Antibody design against a bacterial DUF4442 domain-containing protein

Target sequence: MHVTDLAINKTMGMQFAAPGDTHILEMPESPLLLNHLGSIHAGVQFSLAEACSGAFLQLHLPSWQDQVMAVLRTSEVKFRNPAHGCLRASAQFDGASVEALSRQLATRGRALASVLVEVCDAQRIVTMSGSYQWFLRLQPKVS

Starting antibody, with VH and VL each numbered sequentially: VH: QVQLQESGPGLVAPSQSLSITCTVSGFLDDYVVVNWVRQPPGKGLEWLGMIKVNDELAYNSALKSRLSISKDNSKSQVFLKMNSLHTDDTARYYCARVENYGMEYWGQGTTLTVSS VL: DIVLTQSPASLSASVGETVTITCRASGNVGDELAWYQQKQGKSPQLLVYYIDDLEDGVPSRFSGSGSGTQYSLKINSLQPDDFGSYYCQHEDDDAVTFGGGTKLEIK

The two are predicted to dock like this:
């Protein structure tokens, strides 16, 4: 299941970026997402970044399929600028390589993965940045 | 409910071998990690080894030459063998199952006494 | 190989007191630091994992902390059920290591 198939993420309008884009997720402008000041709500930005971090791990862990359970453990975020228009989220690993994470999963059946995320608005201004740490556990395939 | 139970010989003479069986209620498969841990009387916990995902093995480096861990998924059993027993091997022996974050499930332990 | 050094080795305290047990690692353990509780005559039980996450059913008066090579378990407002032994633990892909233990006894 993709992160954009989750009901809460659909409600916010989350979409995958087009193939070839450097970001992972985007969120079209909607008046339903605005705070009282007319910029995009901080909670919406948090949700986009969280989904982006999950999607990033799903894309980079070759054994992800139906065999990995993933739960957010902790995050640390900073809101940097007011956000306007369409939002875009991009991610990278914080520390451990995909090879190290894959080995931990293959041998211990569990791992912690940290992902750095940036959210940019329509003017390409960074509006939020943060780290998202996920607990990963191997489980039998669902048949 | 996951439950573990160790069974072993109780009393063994020095230089002989130990075989302990850990029976896991519920299921045992290639994704379940099981550790063996012992505790000498009045002392702390000492890790012996583990059987990891896909039957990968790891052992305490000081004891590795004397230890063998194996399992049989169809019987839901994990086995510990230890050769060349010494009186210092007198301890309570535990099996412990890793579920999510660490060793969440432990057996009650079985006591091994090594004495002439 | 990582070595875990616990202190104190034993500690006497009264019900209602707050105590802290420390665990020093010989190298950086990252997030892979856990605490186990063992009551007299019983099997060990997982208490804290990933430094500061409490296992289900563990009261909030227990807390873990630390980073790098220095870690602590704090028990606020000791209850009679808290007396026993405590072990820190580290794991990597190849080995599991326990600290030497701390006996917590009723004063």
């Amino acid at each position: 299941m993709h992160v954009t198939d989750l009901a809460i993420n659909k409600t916010m309008g989350m979409q995958f970026a087009a193939p070839g884009d450097t970001h992972i997720l985007e969120m079209p402008e909607s008046p339903l997402l605005l705070n009282h000041l007319g910029s995009i709500h901080a909670g919406v930005q948090f949700s986009l970044a969280e989904a982006c971090s999950g999607a990033f791990l799903q894309l980079h862990l070759p054994s992800w399929q139906d065999q990995v359970m993933a739960v957010l453990r902790t995050s640390e975020v900073k809101f940097r600028n007011p956000a306007h228009g369409c939002l875009r989220a991009s991610a990278q690993f914080d520390g451990a390589s995909v090879e190290a994470l894959s080995r931990q999963l293959a041998t211990r059946g569990r791992a912690l993965a940290s992902v750095l995320v940036e959210v940019c608005d329509a003017q390409r201004i960074v509006t939020m940045s943060g780290s998202y740490q996920w607990f990963l556990r191997l489980q039998p395939k669902v048949s | 409910q996951v439950q573990l139970q160790e069974s072993g010989p109780g009393l063994v003479a020095p230089s002989q071998s130990l075989s302990i069986t850990c029976t896991v209620s519920g299921f045992l498969d290639d994704y379940v990690v099981v550790n063996w841990v012992r505790q000498p009387p009045g002392k702390g916990l000492e890790w012996l080894g583990m059987i990891k995902v896909n039957d990968e093995l790891a052992y305490n480096s000081a004891l590795k030459s004397r230890l063998s861990i194996s399992k049989d998924n169809s019987k839901s059993q994990v086995f510990l063998k230890m050769n060349s027993l010494h009186t210092d091997d007198t301890a309570r022996y535990y099996c412990a199952r890793v579920e999510n974050y660490g060793m969440e499930y432990w057996g009650q332990g079985t006591t091994l006494t090594v004495s002439s | 190989d990582i070595v875990l050094t616990q202190s104190p080795a034993s500690l006497s305290a009264s019900v209602g007191e707050t105590v802290t047990i420390t665990c020093r690692a010989s190298g950086n353990v990252g997030d892979e630091l856990a605490w186990y509780q063992q009551k007299q005559g019983k099997s060990p039980q997982l208490l804290v994992y990933y430094i500061d996450d409490l296992e289900d059913g563990v009261p909030s008066r227990f807390s873990g902390s630390g980073s790098g090579t220095q870690y602590s378990l704090k028990i606020n407002s000791l209850q009679p059920d808290d007396f026993g032994s405590y072990y820190c633990q580290h794991e990597d892909d190849d080995a599991v290591t326990f600290g030497g233990g701390t006996k917590l006894e009723i004063k």

All structures and outcomes here were computed by a model, and none was measured in the laboratory.

The first candidate changed VH tyrosine 101 to aspartate and VL aspartate 53 to glutamate. In the starting design, which served as the initial reference, the tyrosine lay against the target's Phe135 and the aspartate formed a salt bridge with the target's Arg73. Predicted affinity fell sharply. The model could not place the antibody reliably, leaving no contacts to explain the drop or assign it to either replacement.

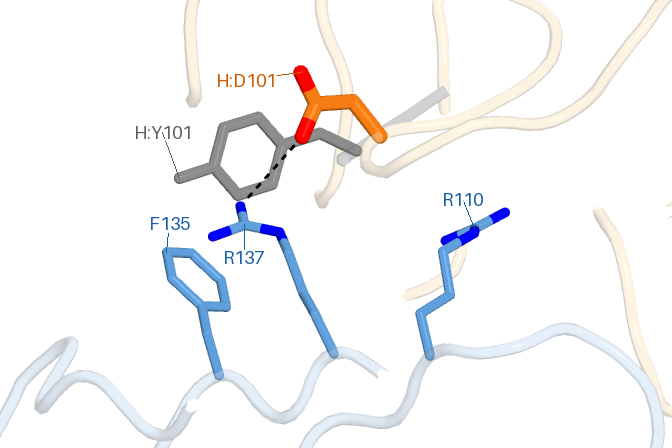
VH tyrosine 101 to aspartate near Arg110, Phe135 and Arg137, with the old side chain gray, the new one orange and target residues blue. Dashes in these pictures mark polar contacts in a single prediction; a bond that most other predictions lack is treated as absent in the text.

The next candidate combined VH valine 53 to asparagine with VL glutamate 32 to aspartate. The valine rested on target residues Ala106, Thr107 and Arg108, with a main-chain hydrogen bond to Thr107, while the glutamate paired with Arg108. The prediction was about level, and the reference stayed. Asn53 preserved the main-chain bond and Asp32 the salt bridge, probably making both replacements easy to accommodate.

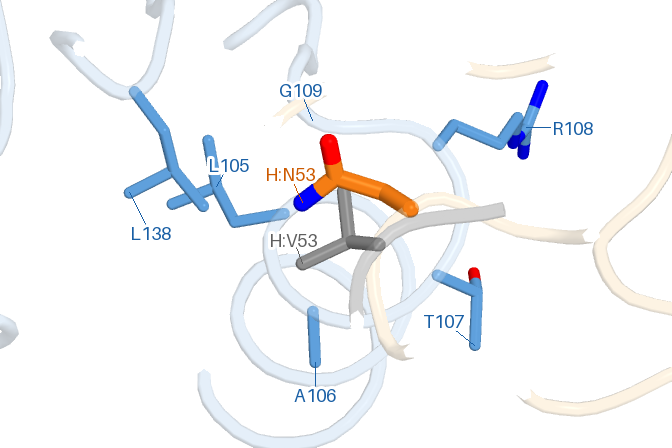
VH valine 53 to asparagine beside the target stretch from Leu105 to Gly109.

Another candidate changed VH aspartate 29 to alanine and VH tyrosine 101 to glutamate. The aspartate only grazed the target's Pro140, and the tyrosine contacted Phe135. Predicted binding hardly moved, so neither was adopted. Ala29 made no lasting contact, Glu101 formed a salt bridge with Arg137, and VL Tyr49 now met Phe135. These gains may have offset the missing ring, which appeared dispensable here.

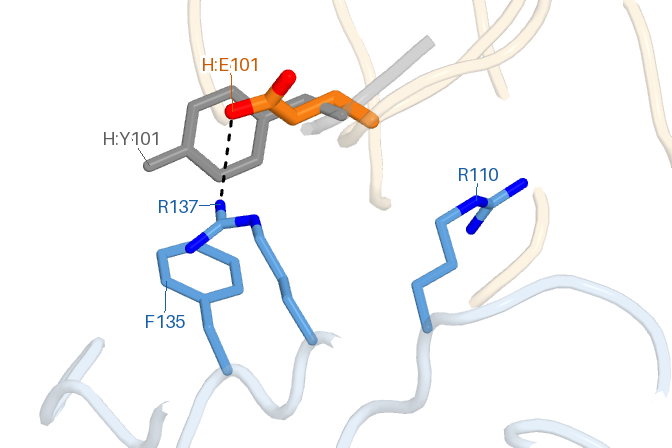
VH tyrosine 101 to glutamate with the target's Arg110, Phe135 and Arg137.

VH valine 53 to lysine was then paired with VL tyrosine 50 to threonine. The valine adjoined the target's Thr107 and Arg108. The tyrosine lay across Arg73, Leu112 and Phe135 and made a backbone-mediated hydrogen bond with Arg73. This candidate scored far below the reference, and no dependable binding arrangement emerged. A positive charge near Arg108 or the loss of a broad ring could have been responsible, but there were no contacts to check.

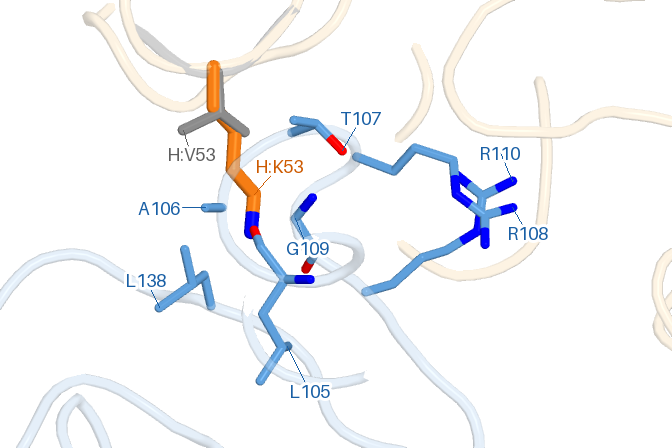
VH valine 53 to lysine, overlaid on the reference pose, near the target's Thr107, Arg108 and Arg110.

The following candidate carried VH tyrosine 31 to arginine and VL aspartate 52 to asparagine. The tyrosine hydrogen-bonded to the target's Gln67 and touched Leu138 and Pro140, and the aspartate paired with Arg73. The prediction was essentially a tie, leaving the reference in place. Arg31 kept the Gln67 bond and reached the backbone of Gln139, but approached the positively charged Lys141, which VH Asp30 now engaged. Asn52 held Arg73 through a hydrogen bond instead. Gains and losses plausibly cancelled.

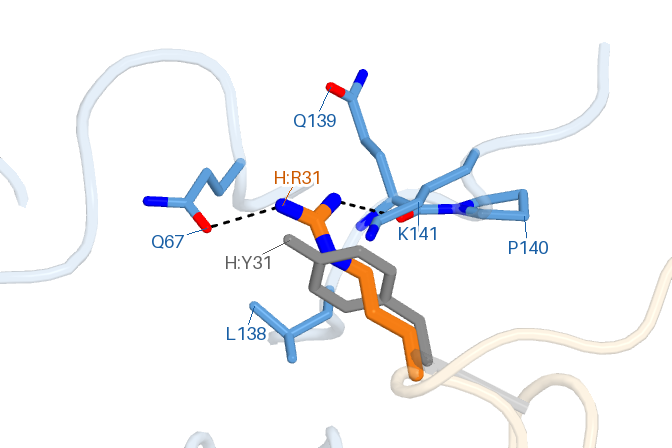
VH tyrosine 31 to arginine among the target's Gln67, Leu138, Gln139, Pro140 and Lys141.

Next came VH lysine 52 to leucine with VL glutamate 32 to aspartate. The lysine leaned on the target's Thr107, and the glutamate was salt-bridged to Arg108. The pair was predicted to boost binding and became the reference. Both new residues kept those contacts, while VL Asp93 gained contact with Thr107 and lost its salt bridge to Arg108. Removing a positive charge near the target's arginines was a likely benefit, since Asp32 had appeared earlier without a gain, although the leucine was never tested alone.

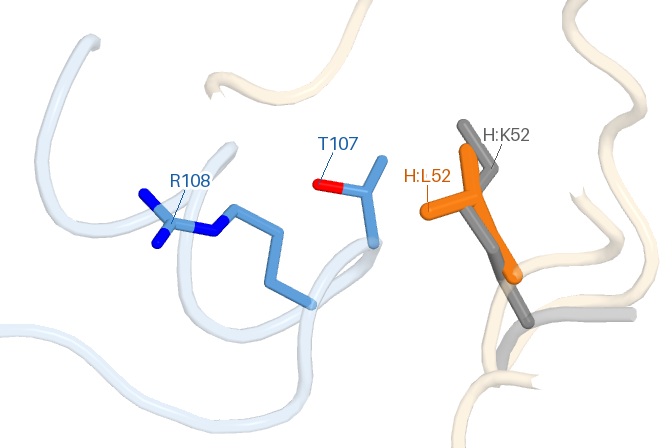
VH lysine 52 to leucine beside the target's Thr107 and Arg108.

On this background, a candidate changed VL aspartate 32 to leucine and VL tyrosine 50 to histidine. The aspartate paired with the target's Arg108, and the tyrosine covered Arg73, Leu112 and Phe135. It came out far behind in the prediction and was dropped. His50 retained those neighbours, but Leu32 merely brushed Leu112, and VL Asp93 lost contact with Thr107 and Arg108. Depriving Arg108 of an acidic partner probably hurt, and the smaller ring may also have fitted less well.

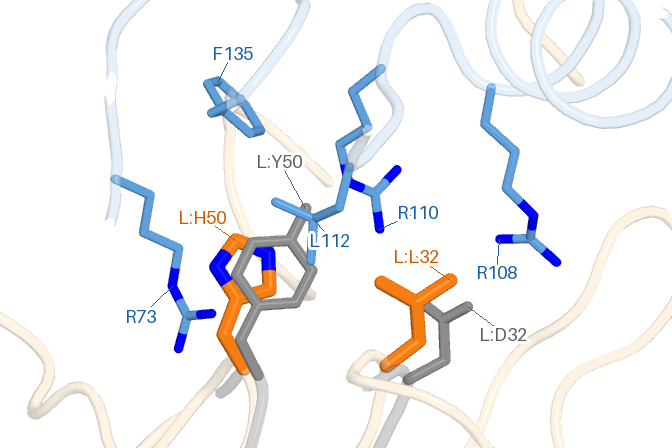
VL tyrosine 50 to histidine and VL aspartate 32 to leucine with the target's Arg73, Arg108, Leu112 and Phe135.

VH asparagine 54 to serine was tried with VL glutamate 91 to threonine. The asparagine sat against the target's Ala106 and Thr107, and the glutamate formed salt bridges with Arg108 and Arg110. The predicted effect was negative, and the reference stood. Ser54 made no stable contact, and Thr91 offered only a backbone-mediated hydrogen bond with Arg108. Shorter side chains apparently sacrificed packing at one site and charge pairing at the other.

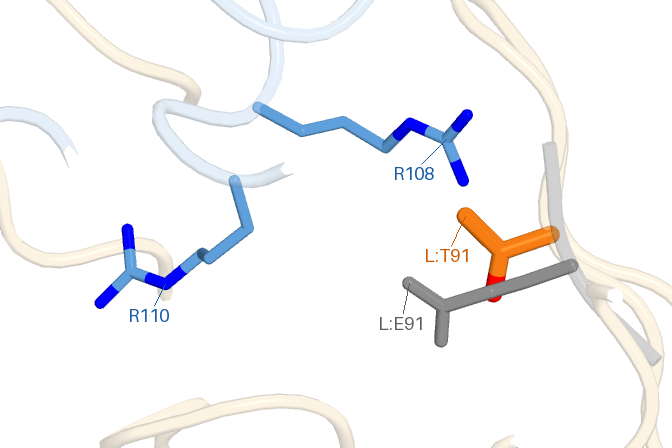
VL glutamate 91 to threonine near the target's Arg108 and Arg110.

A further candidate changed VH valine 53 to phenylalanine and VL aspartate 52 to glutamine. The valine lay along the target from Thr107 to Gly109, and the aspartate paired with Arg73. It scored below the reference and was set aside. Phe53 kept the main-chain bond to Thr107 and reached Leu138 and Pro140, but VH Tyr31 lost contact with Leu138 and Gln139, suggesting that the ring crowded its neighbour. Gln52 scarcely reached Arg73, which may have added to the cost.

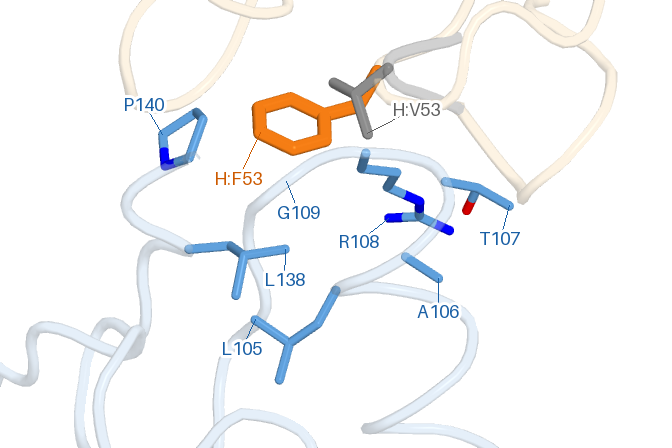
VH valine 53 to phenylalanine with the target's Thr107, Arg108, Gly109, Leu138 and Pro140.

Then VH asparagine 100 to glutamate accompanied VL glutamate 91 to tryptophan. The asparagine hydrogen-bonded to the target's Arg137 and, through backbone, to Arg110, while the glutamate paired with Arg108 and Arg110. Predicted affinity fell, and neither replacement was kept. Glu100 gained a salt bridge with Arg137, but Trp91, though it lay against Arg108, could not balance its charge. The new ion pair seemingly failed to compensate for those lost.

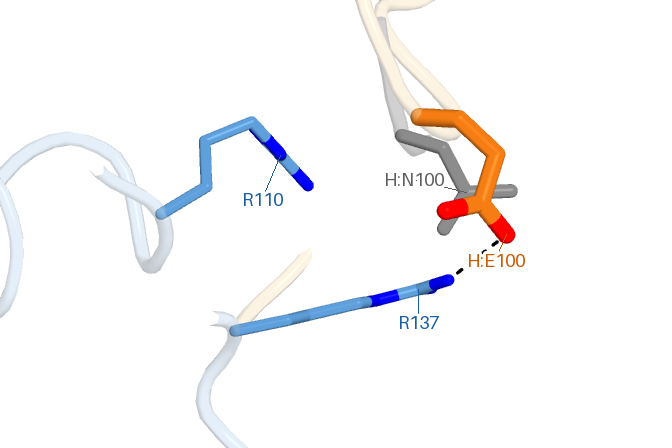
VH asparagine 100 to glutamate with the target's Arg110 and Arg137.

The next replacements were VL aspartate 31 to asparagine and VL aspartate 52 to asparagine. The former aspartate touched the target's Leu112 and hydrogen-bonded to Gln133, and the latter paired with Arg73. The candidate scored about even with the reference, which was retained. Asn31 kept only the Leu112 contact, and Asn52 had no persistent partner. Neither charge seemed essential, perhaps because VL Asp53 still served Arg73.

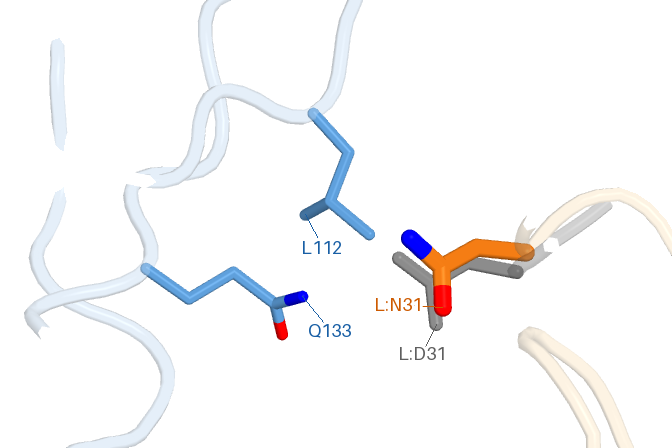
VL aspartate 31 to asparagine near the target's Leu112 and Gln133.

Another candidate joined VH tyrosine 31 to arginine with VH valine 34 to aspartate. The tyrosine now rested on the target's Leu138, Gln139 and Pro140, and the valine had no regular target contact. Predicted affinity rose, and both replacements entered the reference. Arg31 made a backbone-mediated hydrogen bond with Arg137 and lay against Leu138 and Lys141, despite the latter's like charge. Asp34 stayed off the target, but VH Asp29 gained a salt bridge with Arg137. The loop may have settled differently. Arg31 had brought no gain in its earlier pairing, so it could not be credited alone.

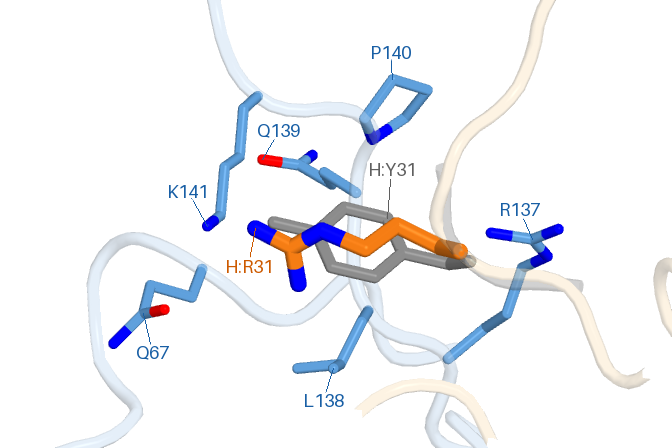
VH tyrosine 31 to arginine along the target segment from Arg137 to Lys141.

VL tyrosine 50 to glutamine was then combined with VL glutamate 91 to asparagine. The tyrosine spanned the target's Arg73, Leu112 and Phe135, and the glutamate bridged Arg108 and Arg110. These replacements were predicted to diminish binding greatly and were discarded. Gln50 hydrogen-bonded to Arg73 but missed Phe135, and Asn91 made only a backbone-mediated bond with Arg108. Hydrogen bonds were probably poor substitutes for aromatic packing and charge pairing.

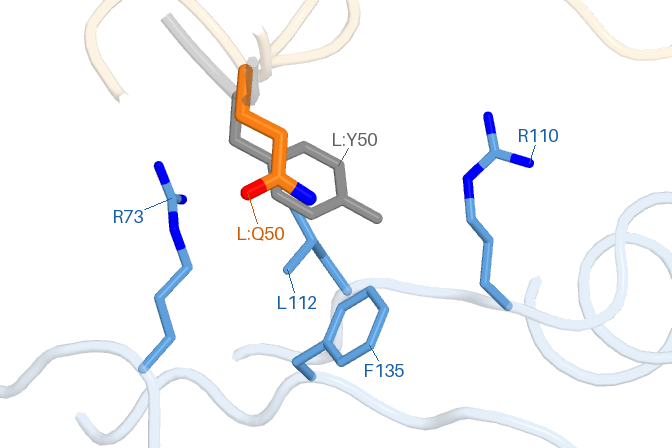
VL tyrosine 50 to glutamine with the target's Arg73, Arg110, Leu112 and Phe135.

The following candidate changed VH aspartate 29 to asparagine and VH asparagine 54 to histidine. The aspartate now paired with the target's Arg137 and touched Pro140, while the asparagine met Ala106 and Thr107. It came out behind in the prediction, so the reference held. Asn29 only skimmed its former partners. His54 bonded to the Ala106 backbone but left Thr107, and VH Glu56 lost its salt bridge with Arg103. Weaker charge pairing was a plausible cause.

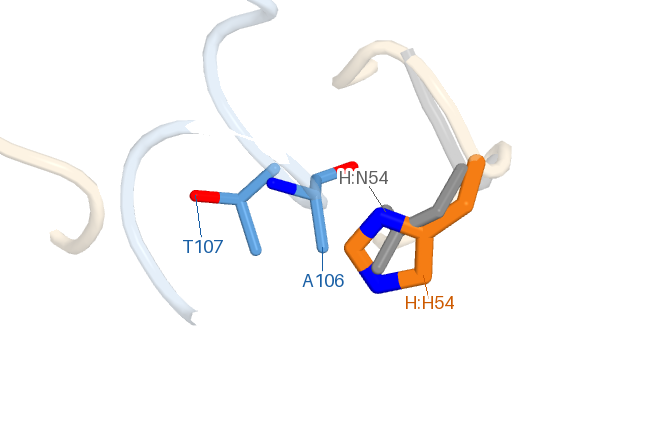
VH asparagine 54 to histidine beside the target's Ala106 and Thr107.

VH asparagine 54 to aspartate was paired with VL aspartate 31 to glycine. The asparagine contacted the target's Ala106 and Thr107, and the aspartate contacted Leu112 and Gln133. The predicted effect was negative, and the candidate was not kept. Asp54 retained only Thr107, Gly31 hardly met Leu112, and the salt bridge from VH Glu56 to Arg103 again disappeared. Lost packing at either position could have contributed.

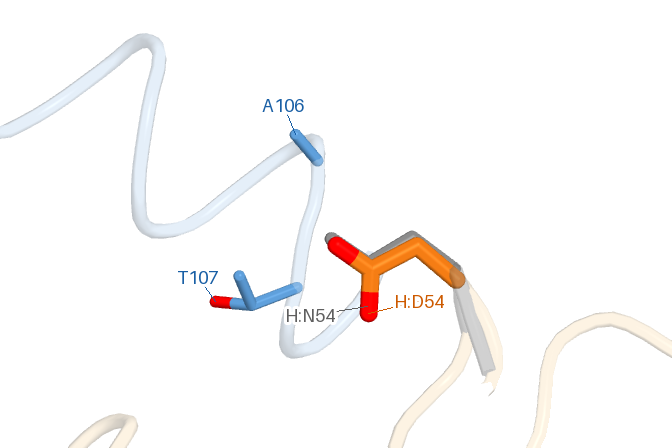
VH asparagine 54 to aspartate beside the target's Ala106 and Thr107.

The best design overall carried VH tyrosine 31 to arginine, VH valine 34 to aspartate, VH lysine 52 to leucine and VL glutamate 32 to aspartate. It scored far above the starting antibody, with a confidently modelled interface.

Its sequence: VH: QVQLQESGPGLVAPSQSLSITCTVSGFLDDRVVDNWVRQPPGKGLEWLGMILVNDELAYNSALKSRLSISKDNSKSQVFLKMNSLHTDDTARYYCARVENYGMEYWGQGTTLTVSS VL: DIVLTQSPASLSASVGETVTITCRASGNVGDDLAWYQQKQGKSPQLLVYYIDDLEDGVPSRFSGSGSGTQYSLKINSLQPDDFGSYYCQHEDDDAVTFGGGTKLEIK

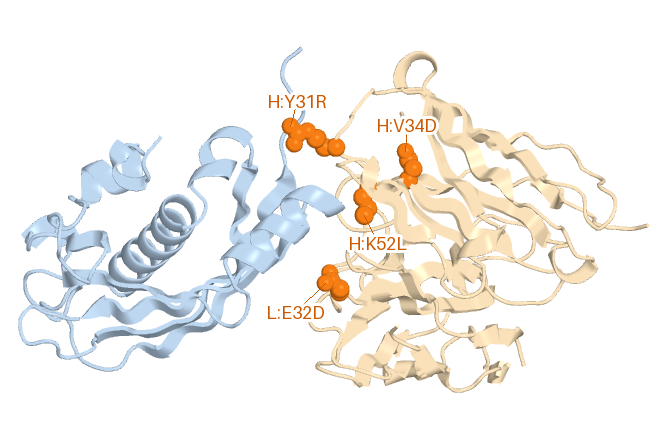
The whole final complex, with the target pale blue, the antibody pale orange and the side chains that differ from the start as orange spheres.

Overall, the predictions favored acidic side chains facing the target's arginines. VL Glu91 served Arg108 and Arg110, an acid at VL position 32 served Arg108, and VH Asp29 engaged Arg137. VL Asp93 and VH Glu56 paired with Arg103, and VL Asp52 and Asp53 with Arg73, although asparagine was tolerated at VL position 52.

The predictions also favored tyrosine at VL position 50, over Leu112 and Phe135, and near Thr107 a leucine at VH position 52, a compact residue at 53 and asparagine at 54. VH Arg31 was favored in combination with Asp34. The replacements to avoid were those that removed the acid at VL position 32 or 91, gave up VL Tyr50 or VH Asn54, stripped the side chain from VL position 31, or put lysine or a bulky ring at VH position 53. Because replacements were always made in pairs, each of these preferences remained an inference.